# Editing an antibody against a DUF6922 domain

A lysine on one of the target's helices lay against two aromatic side chains of the starting antibody, beside a patch of hydrophobic residues. The target was a DUF6922 domain-containing protein from the Microgenomates group, and the binder was an antibody Fv.

Target sequence: MAKLPSFLKRYFWDVKFSNLDSKKRSTYIIERLLELGNINALHWVFKKYPQTTIKQIICQSPALSKKTANFWSLILDIPKNQIRCLQPDFQKIHKAIWPY

Starting binder: VH: EVQLQQSGAELVKPGASVKLSCTASGFSITNVFMHWVKQRPEQGLEWIGRILALVNNVKYDPKFQGKATITADTSSNTAYLQLSSLTSEDTAVYYCARTGPEFYWGQGTTLTVSS VL: DIVLTQSQKFMSTSVGDRVSVTCKASQNVLAYVAWYQQKPGQSPKALIYSASTRQSGVPDRFTGSGSGTDFTLTISNVQSEDLAEYFCQQSWDDISTFGGGTKLEIK

Co-folded model of the target and the binder:
């Protein structure tokens, strides 16, 4: 089981931290830390995971906020038209399915 | 205006080290990838590595691991390339470059390694 | 490393012609390809990034196309000042790589 460093525990209040596997739960971990992580957490993410994995998650994630997705698109040079949650039709469809 | 100003030409002896600089104006190097590229006469472009200073993340082509050290000083808005244990194979023009969204290159620094 | 192959090392053309420079990646790089022009004695100059987005100040006769593994830089209405070497670069992977270059000669 590929465990996370303990200094990351504060970011995962909604699960049992000891059960997180950095390989099996990589999407969830990367999404959470890109959204909420401090500089030390972000350093760990970029050291732990390939840049390609991080880019793909940013492109495909329905869970990242627009602000976070926009920020990382600029940093990682990701074309905004490849980022699902920044597309106008995503917002329209997402709001229709989850109206609250 | 975006500019990358590189340090002047260097003539050095084999076995020495050299530290090349690249000072940016018109943008902050903190939030962009800063790259270093080698070009020898009659040869193509060789990517050395890059730094993302925001998260202190550096990557190197394996060919340059141990040869090259890339650093950045955000207070002076300057990226650095240090080359160690110089040989004649290190004689080249070295470019710094910024990517994304638009791409910019420095003017190049000629390094000559001669006994 | 992801290998970028520019199969034509040399191309010869005339003013007014249309030419295409190709770049093939050894694996999928999505749209993370840039094109550079390097004139003799000068540093490289960016033409295209993100496969098809033209850099500011680049004439519209330069166009980029492709995605995945096959990429093309097209120069329409070639001008004498287009005498240069043209390089592709991928920035998808952690380790970036360049194509070997294509030298364009103008008659």
């Amino acid at each position: 089981m590929a465990k996370l460093p303990s200094f990351l525990k504060r970011y995962f209040w909604d699960v049992k931290f000891s059960n997180l596997d950095s390989k099996k739960r990589s999407t969830y971990i990367i999404e959470r830390l890109l959204e909420l992580g401090n500089i030390n957490a972000l350093h760990w993410v970029f050291k732990k995971y390939p840049q390609t994995t991080i880019k793909q998650i940013i492109c495909q994630s329905p869970a990242l906020s627009k602000k976070t997705a926009n920020f990382w698109s600029l940093i990682l040079d990701i074309p905004k038209n490849q980022i699902r949650c920044l597309q106008p039709d995503f917002q329209k469809i997402h709001k229709a399915i989850w109206p609250y | 205006e975006v500019q990358l100003q590189q340090s002047g030409a260097e003539l050095v002896k084999p076995g020495a080290s050299v530290k090349l600089s690249c000072t940016a104006s018109g943008f902050s190097i903190t939030n962009v990838f800063m790259h270093w590229v080698k070009q020898r006469p009659e040869q193509g472009l060789e990517w050395i590595g890059r730094i993302l200073a925001l998260v202190n993340n550096v990557k190197y082509d394996p060919k340059f691991q141990g040869k090259a050290t890339i650093t950045a000083d955000t207070s002076s808005n300057t990226a650095y390339l240090q080359l160690s244990s110089l040989t004649s194979e290190d004689t080249a023009v070295y470019y710094c470059a910024r990517t994304g969204p638009e791409f910019y290159w420095g003017q190049g620094t000629t390094l000559t390694v001669s006994s | 490393d992801i290998v970028l192959t520019q199969s034509q090392k040399f191309m010869s053309t005339s003013v007014g012609d249309r030419v295409s420079v190709t770049c093939k990646a050894s694996q999928n790089v999505l749209a993370y390809v840039a094109w550079y022009q390097q004139k003799p004695g000068q540093s490289p100059k960016a033409l295209i990034y993100s496969a098809s987005t033209r850099q500011s100040g680049v004439p519209d006769r330069f166009t980029g196309s492709g995605s995945g593994t096959d990429f093309t830089l097209t120069i329409s209405n070639v001008q004498s000042e287009d005498l240069a070497e043209y390089f592709c670069q991928q920035s998808w992977d952690d380790i970036s790589t360049f194509g070997g270059g294509t030298k364009l000669e103008i008659k």

All structures and effects on binding were computed, and none was measured. Numbering runs sequentially along each chain. Binder residues are marked HC (heavy chain) or LC (light chain), and unmarked residues belong to the target. Each variant was made from the current lead, initially the starting design.

## HC N56D+N57L+K59H and LC Y32W

In CDR-H2, HC Asn56 grazed His43, HC Asn57 rested on Phe46, and HC Lys59 brushed it. LC Tyr32, in CDR-L1, lay against Lys55 and Pro79.

Predicted affinity diminished versus the current lead. The variant had no reliable pose, so contacts could not explain the loss.

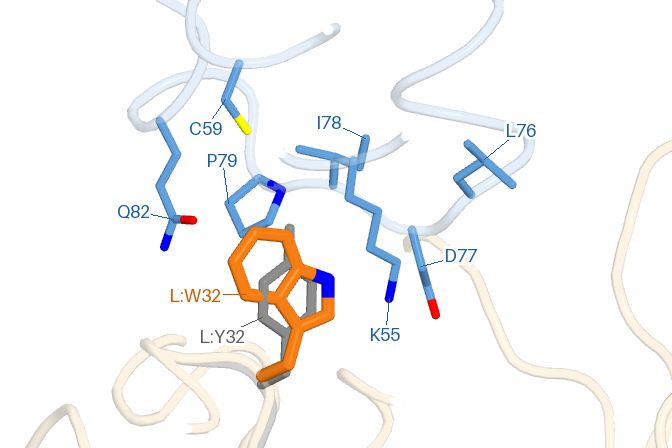
LC Y32W near Lys55 and Pro79, with the old side chain gray, the new one orange and target residues blue. In every panel, a dashed line is a polar contact in that particular model; a bond that most other predictions lack is treated as absent in the text.

## LC D93T

LC Asp93, in CDR-L3, made only glancing contact with Gln51 and Thr52.

The model showed a large improvement, and this variant became the current lead. LC Thr93 packed against Thr52, and both its backbone and that of LC Trp92 gained hydrogen bonds to Gln51. Threonine's small, neutral side chain probably let the loop settle closer than a carboxylate, which is costly to strip of water.

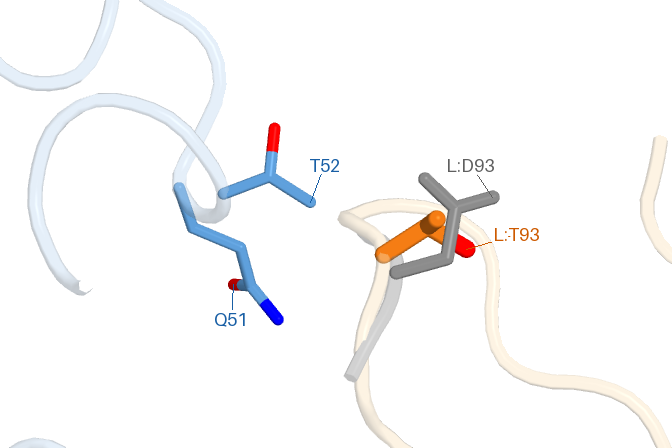
LC D93T beside Gln51 and Thr52.

## LC S50Y+W92S

LC Ser50, in CDR-L2, skimmed Pro79. LC Trp92 covered Thr52, Lys55 and Gln56, with backbone hydrogen bonds to Gln51 and Lys55.

The predicted effect on binding was strongly detrimental, and no dependable pose emerged. Serine could hardly replace the broad indole surface, though the bulky new tyrosine may also have interfered.

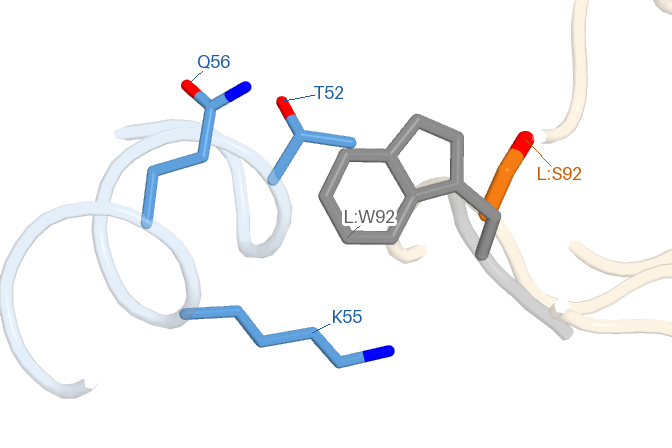
LC W92S with Thr52, Lys55 and Gln56, overlaid on the earlier pose.

## HC N56Y+F103V and LC S50E+S91N

The HC Asn56 backbone bonded to His43, and the LC Ser91 backbone to Gln51 and Lys55. HC Phe103, in CDR-H3, grazed Asp77, while LC Ser50 grazed Pro79.

These edits greatly weakened modelled binding and left the pose uncertain. A glutamate near Asp77 might have been repelled, but no edit could be blamed individually.

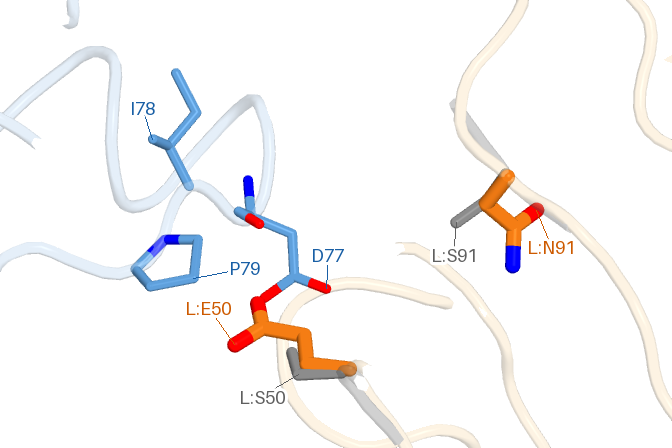
LC S50E+S91N near Asp77, Ile78 and Pro79, overlaid on the earlier pose.

## HC F33I and LC Y32R

HC Phe33, in CDR-H1, leaned on Leu76, and LC Tyr32 on Lys55 and Pro79.

Computed affinity came out far behind the current lead, without a trustworthy pose. Two packing rings had gone, and arginine may have placed an unwelcome positive charge beside Lys55.

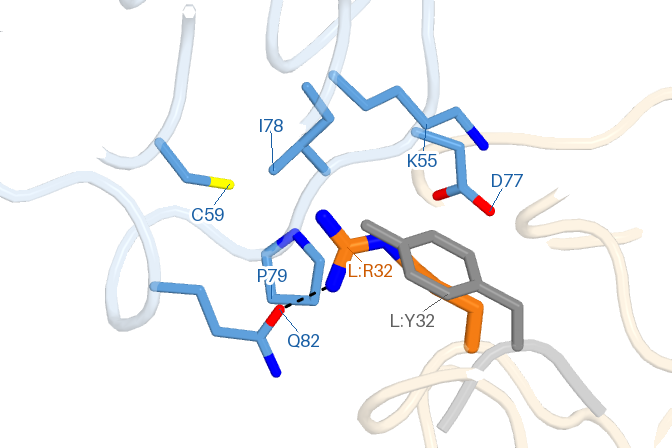
LC Y32R near Lys55 and Pro79.

## HC N31S and LC Y32I

HC Asn31, in CDR-H1, rested on Ile75, while LC Tyr32 spanned Lys55 and Pro79.

Predicted binding was worse. HC Ser31 only brushed Ile75, and LC Ile32 kept Pro79 but lost Lys55. HC Leu54 traded Phe71 for Ile75, while HC Asn56 and LC Ser50 gained packing on His43 and Pro79, respectively. Those adjustments apparently did not compensate for the shorter side chains.

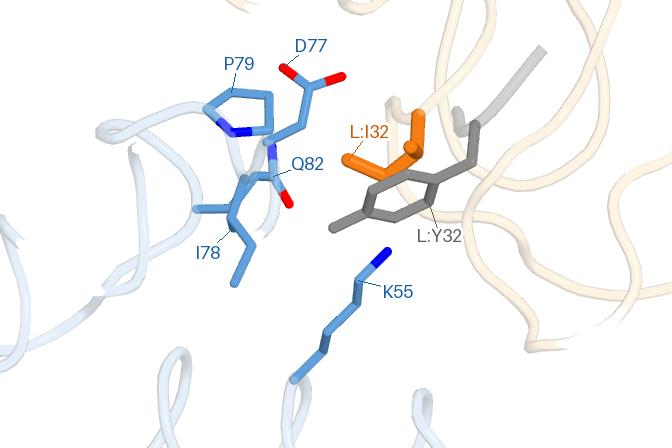
LC Y32I with Lys55, Ile78 and Pro79.

## HC L54M+V55S+N56D and LC S50T

HC Leu54 lay against Phe71 and Trp72, and HC Val55 against Leu42 and Phe46. The backbones of HC Val55 and HC Asn56 bonded to His43. LC Ser50 skimmed Pro79.

Modelled affinity fell sharply, and the binder could not be placed reliably. Putting polar serine into a hydrophobic patch was a plausible cause, though it was not isolated.

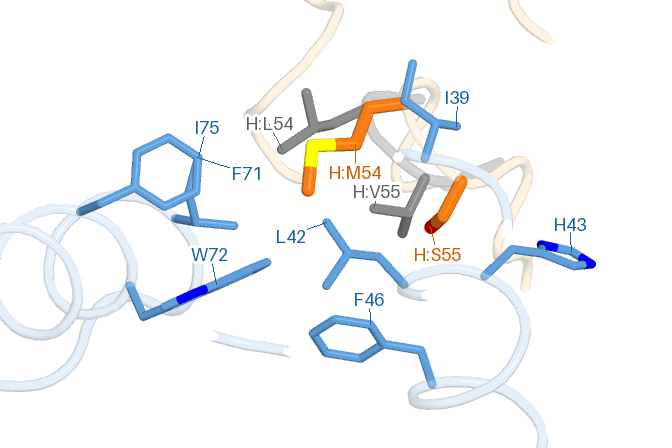
HC L54M+V55S among Leu42, Phe46, Phe71 and Trp72.

## HC F103H and LC Y32F

HC Phe103 made slight contact with Asp77, and LC Tyr32 packed against Lys55 and Pro79.

The prediction improved, making this the current lead. HC His103 hydrogen-bonded to Asp77, which a phenyl ring could not do. LC Phe32 kept both contacts and added Ile78. LC Ser50 closed onto Pro79, while LC Trp92 lost its bond to Gln51. Either edit could have contributed, since each seemed to suit its neighbours' polarity.

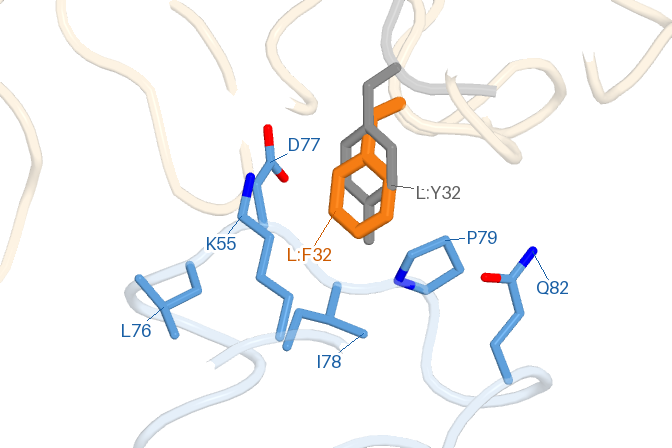
LC Y32F beside Lys55, Ile78 and Pro79.

## HC F33I+L52F+L54Y and LC A31E

HC Phe33 covered Ile75 and Leu76, HC Leu52 met Ile75, and HC Leu54 met Phe71 and Trp72. LC Ala31 grazed Pro79 and Gln82.

The computed effect was highly unfavorable, and the pose changed. HC Ile33 and HC Phe52 both sat on Phe71 and Ile75, HC Tyr54 packed and hydrogen-bonded with His43, and LC Glu31 reached Lys66. The hydrophobic patch probably needed matching shapes as well as nonpolar surface.

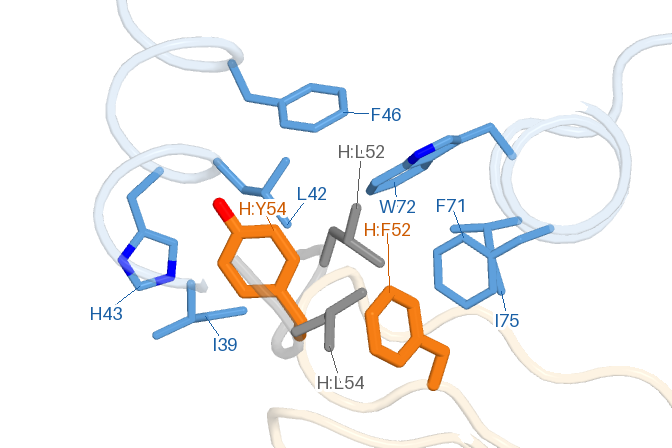
HC L52F+L54Y near His43, Phe71, Trp72 and Ile75.

## HC N56D+N57V+V58A+P101G

The HC Asn56 backbone bonded to His43. HC Asn57 packed on Phe46 and bonded to its backbone. HC Val58 had no consistent contact, and HC Pro101, in CDR-H3, rested on Leu74.

These edits strengthened predicted binding and gave a new current lead. HC Asp56 kept the His43 bond, HC Val57 packed across His43, Phe46 and Lys47, and HC Ala58 stayed clear of the target. The backbones of HC Gly100 and HC Gly101 both bonded to Asp77. LC Trp92 regained its Gln51 bond, and LC Ser50 loosened from Pro79.

Replacing proline frees a backbone NH and relaxes a loop, which may have helped alongside the valine's broader packing.

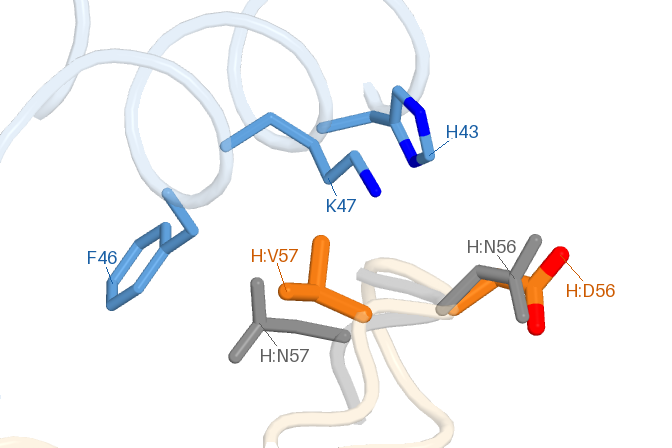
HC N56D+N57V beside His43, Phe46 and Lys47.

## HC V57N and LC F32Y+T93A+I95V

HC Val57 spanned His43, Phe46 and Lys47, and LC Phe32 met Lys55 and Ile78. LC Thr93 packed on Thr52 and bonded to Gln51 through its backbone. LC Ile95 had no lasting contact.

Expected affinity came out behind. HC Asn57 bonded to the Phe46 backbone but packed only on that residue, and LC Ala93 kept Gln51 but lost Thr52. LC Tyr32 exchanged Ile78 for Pro79, and LC Val95 remained uninvolved. HC Phe33 also lost Ile75, and HC Gly100 lost Asp77. Reduced packing at HC 57 and LC 93 was a likely contributor.

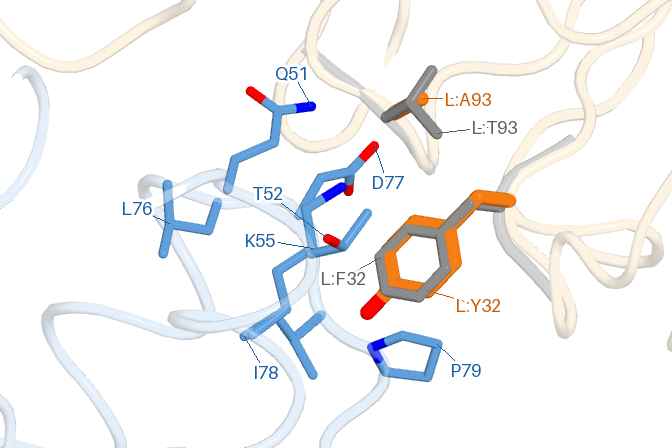
LC F32Y+T93A with Gln51, Thr52, Lys55 and Pro79.

## LC F32Y

LC Phe32 lay against Lys55 and Ile78.

Predicted binding was about equivalent, and the current lead stayed. LC Tyr32 kept both contacts and added Pro79. The hydroxyl evidently mattered little, suggesting that HC F103H had driven the earlier gain and that the preceding variant had suffered from its other edits.

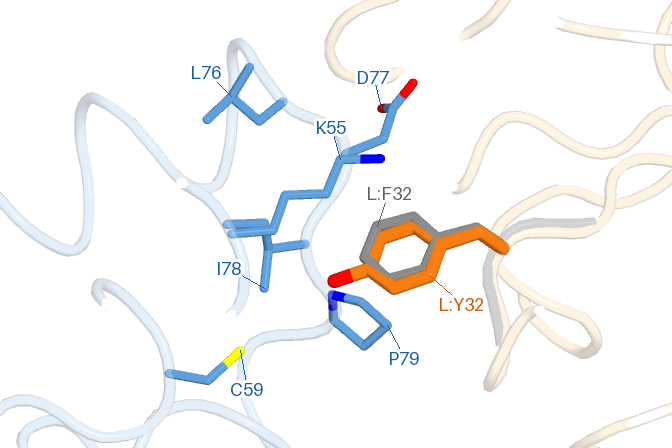
LC F32Y beside Lys55, Ile78 and Pro79.

## HC V57Y and LC F32Y+S91G+T93W

HC Val57 covered His43, Phe46 and Lys47, and LC Phe32 covered Lys55 and Ile78. The LC Ser91 backbone bonded to Gln51 and Lys55, while LC Thr93 bonded to Gln51 and packed on Thr52.

Computed affinity dropped steeply. HC Tyr57 retained only Phe46, and LC Tyr32 merely brushed its neighbours. LC Gly91 kept Lys55 and LC Trp93 kept Thr52, but both lost their Gln51 bonds, as did LC Trp92. LC Asp94 picked up Pro50, and HC Phe33 lost Ile75. The bulky rings or the flexible glycine may have unseated CDR-L3.

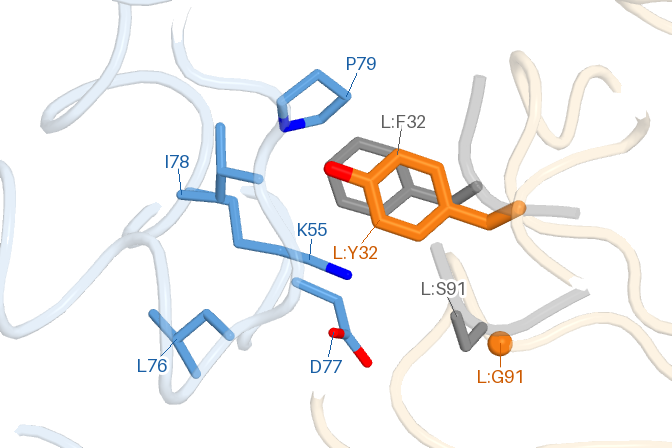
LC F32Y+S91G near Lys55, Ile78 and Pro79.

## LC L30Y+V33L

Neither LC Leu30 nor LC Val33, both in CDR-L1, touched the target consistently.

The model showed essentially no change, so the edits were not kept. LC Tyr30 grazed Gln56, LC Leu33 stayed out of contact, and LC Phe32 added packing on Asp77. Both positions seemed too peripheral to matter much.

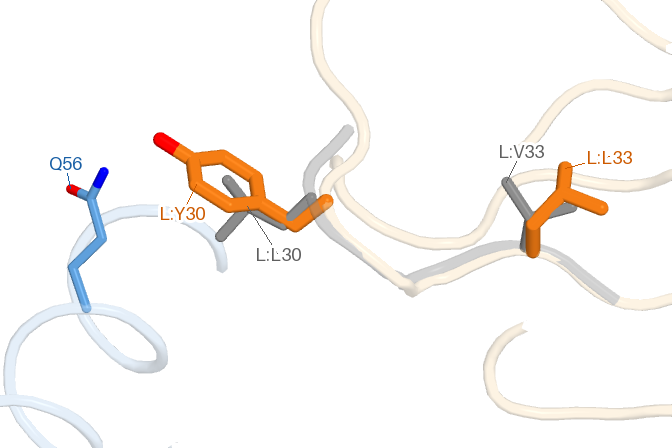
LC L30Y+V33L with Gln56.

## HC L54R+D56G+G100E and LC S50D

HC Leu54 rested on Phe71 and Trp72. The backbones of HC Asp56 and HC Gly100 bonded to His43 and Asp77, respectively, and LC Ser50 skimmed Asp77 and Pro79.

The predicted effect was severely detrimental, with no credible pose. Two new carboxylates near Asp77 and an arginine in the hydrophobic patch were all possible causes.

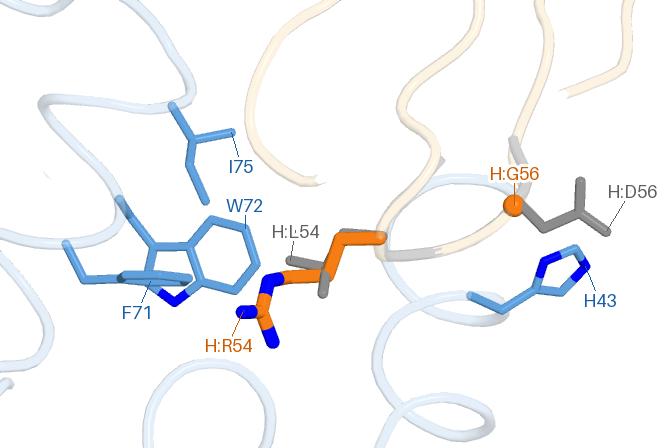
HC L54R+D56G near His43, Phe71, Trp72 and Ile75.

## The final design

The best design carried HC N56D+N57V+V58A+P101G+F103H and LC Y32F+D93T. It was predicted to bind far better than the start, with a confidently modelled interface.

Final binder: VH: EVQLQQSGAELVKPGASVKLSCTASGFSITNVFMHWVKQRPEQGLEWIGRILALVDVAKYDPKFQGKATITADTSSNTAYLQLSSLTSEDTAVYYCARTGGEHYWGQGTTLTVSS VL: DIVLTQSQKFMSTSVGDRVSVTCKASQNVLAFVAWYQQKPGQSPKALIYSASTRQSGVPDRFTGSGSGTDFTLTISNVQSEDLAEYFCQQSWTDISTFGGGTKLEIK

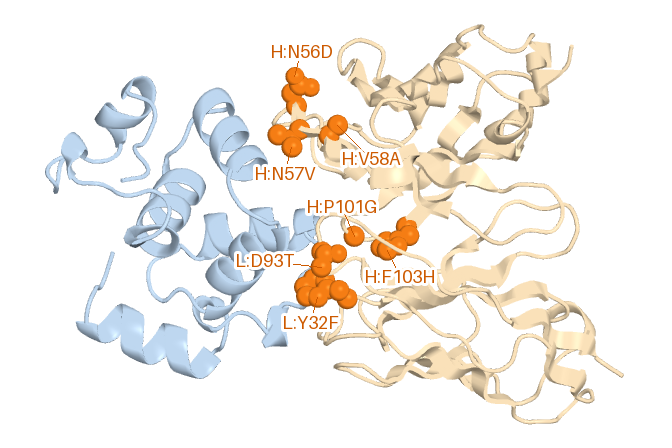
The final complex, with the target pale blue, the binder pale orange and the changed side chains as orange spheres.

## What this target wants

The predictions favored well-fitted hydrophobic side chains over Leu42, Phe46, Phe71, Trp72, Ile75 and Leu76: phenylalanine at HC 33, leucines at HC 52 and 54, and valines at HC 55 and 57. Around Lys55 they favored tryptophan at LC 92 and either phenylalanine or tyrosine at LC 32.

Gln51 was held by HC Arg50, LC Asp94 and the CDR-L3 backbone, with serine at LC 91 and threonine at LC 93, the clearest single gain. Asp77 was best served by hydrogen-bond donors, namely HC His103 and the glycine backbones at HC 100 and 101.

The predictions argued against acids near Asp77 or at LC 93, positive charge beside Lys55, polar or oversized residues in the hydrophobic patch, and removal of the packing rings. Most of those warnings came from combined edits, so they applied more firmly to regions than to individual substitutions.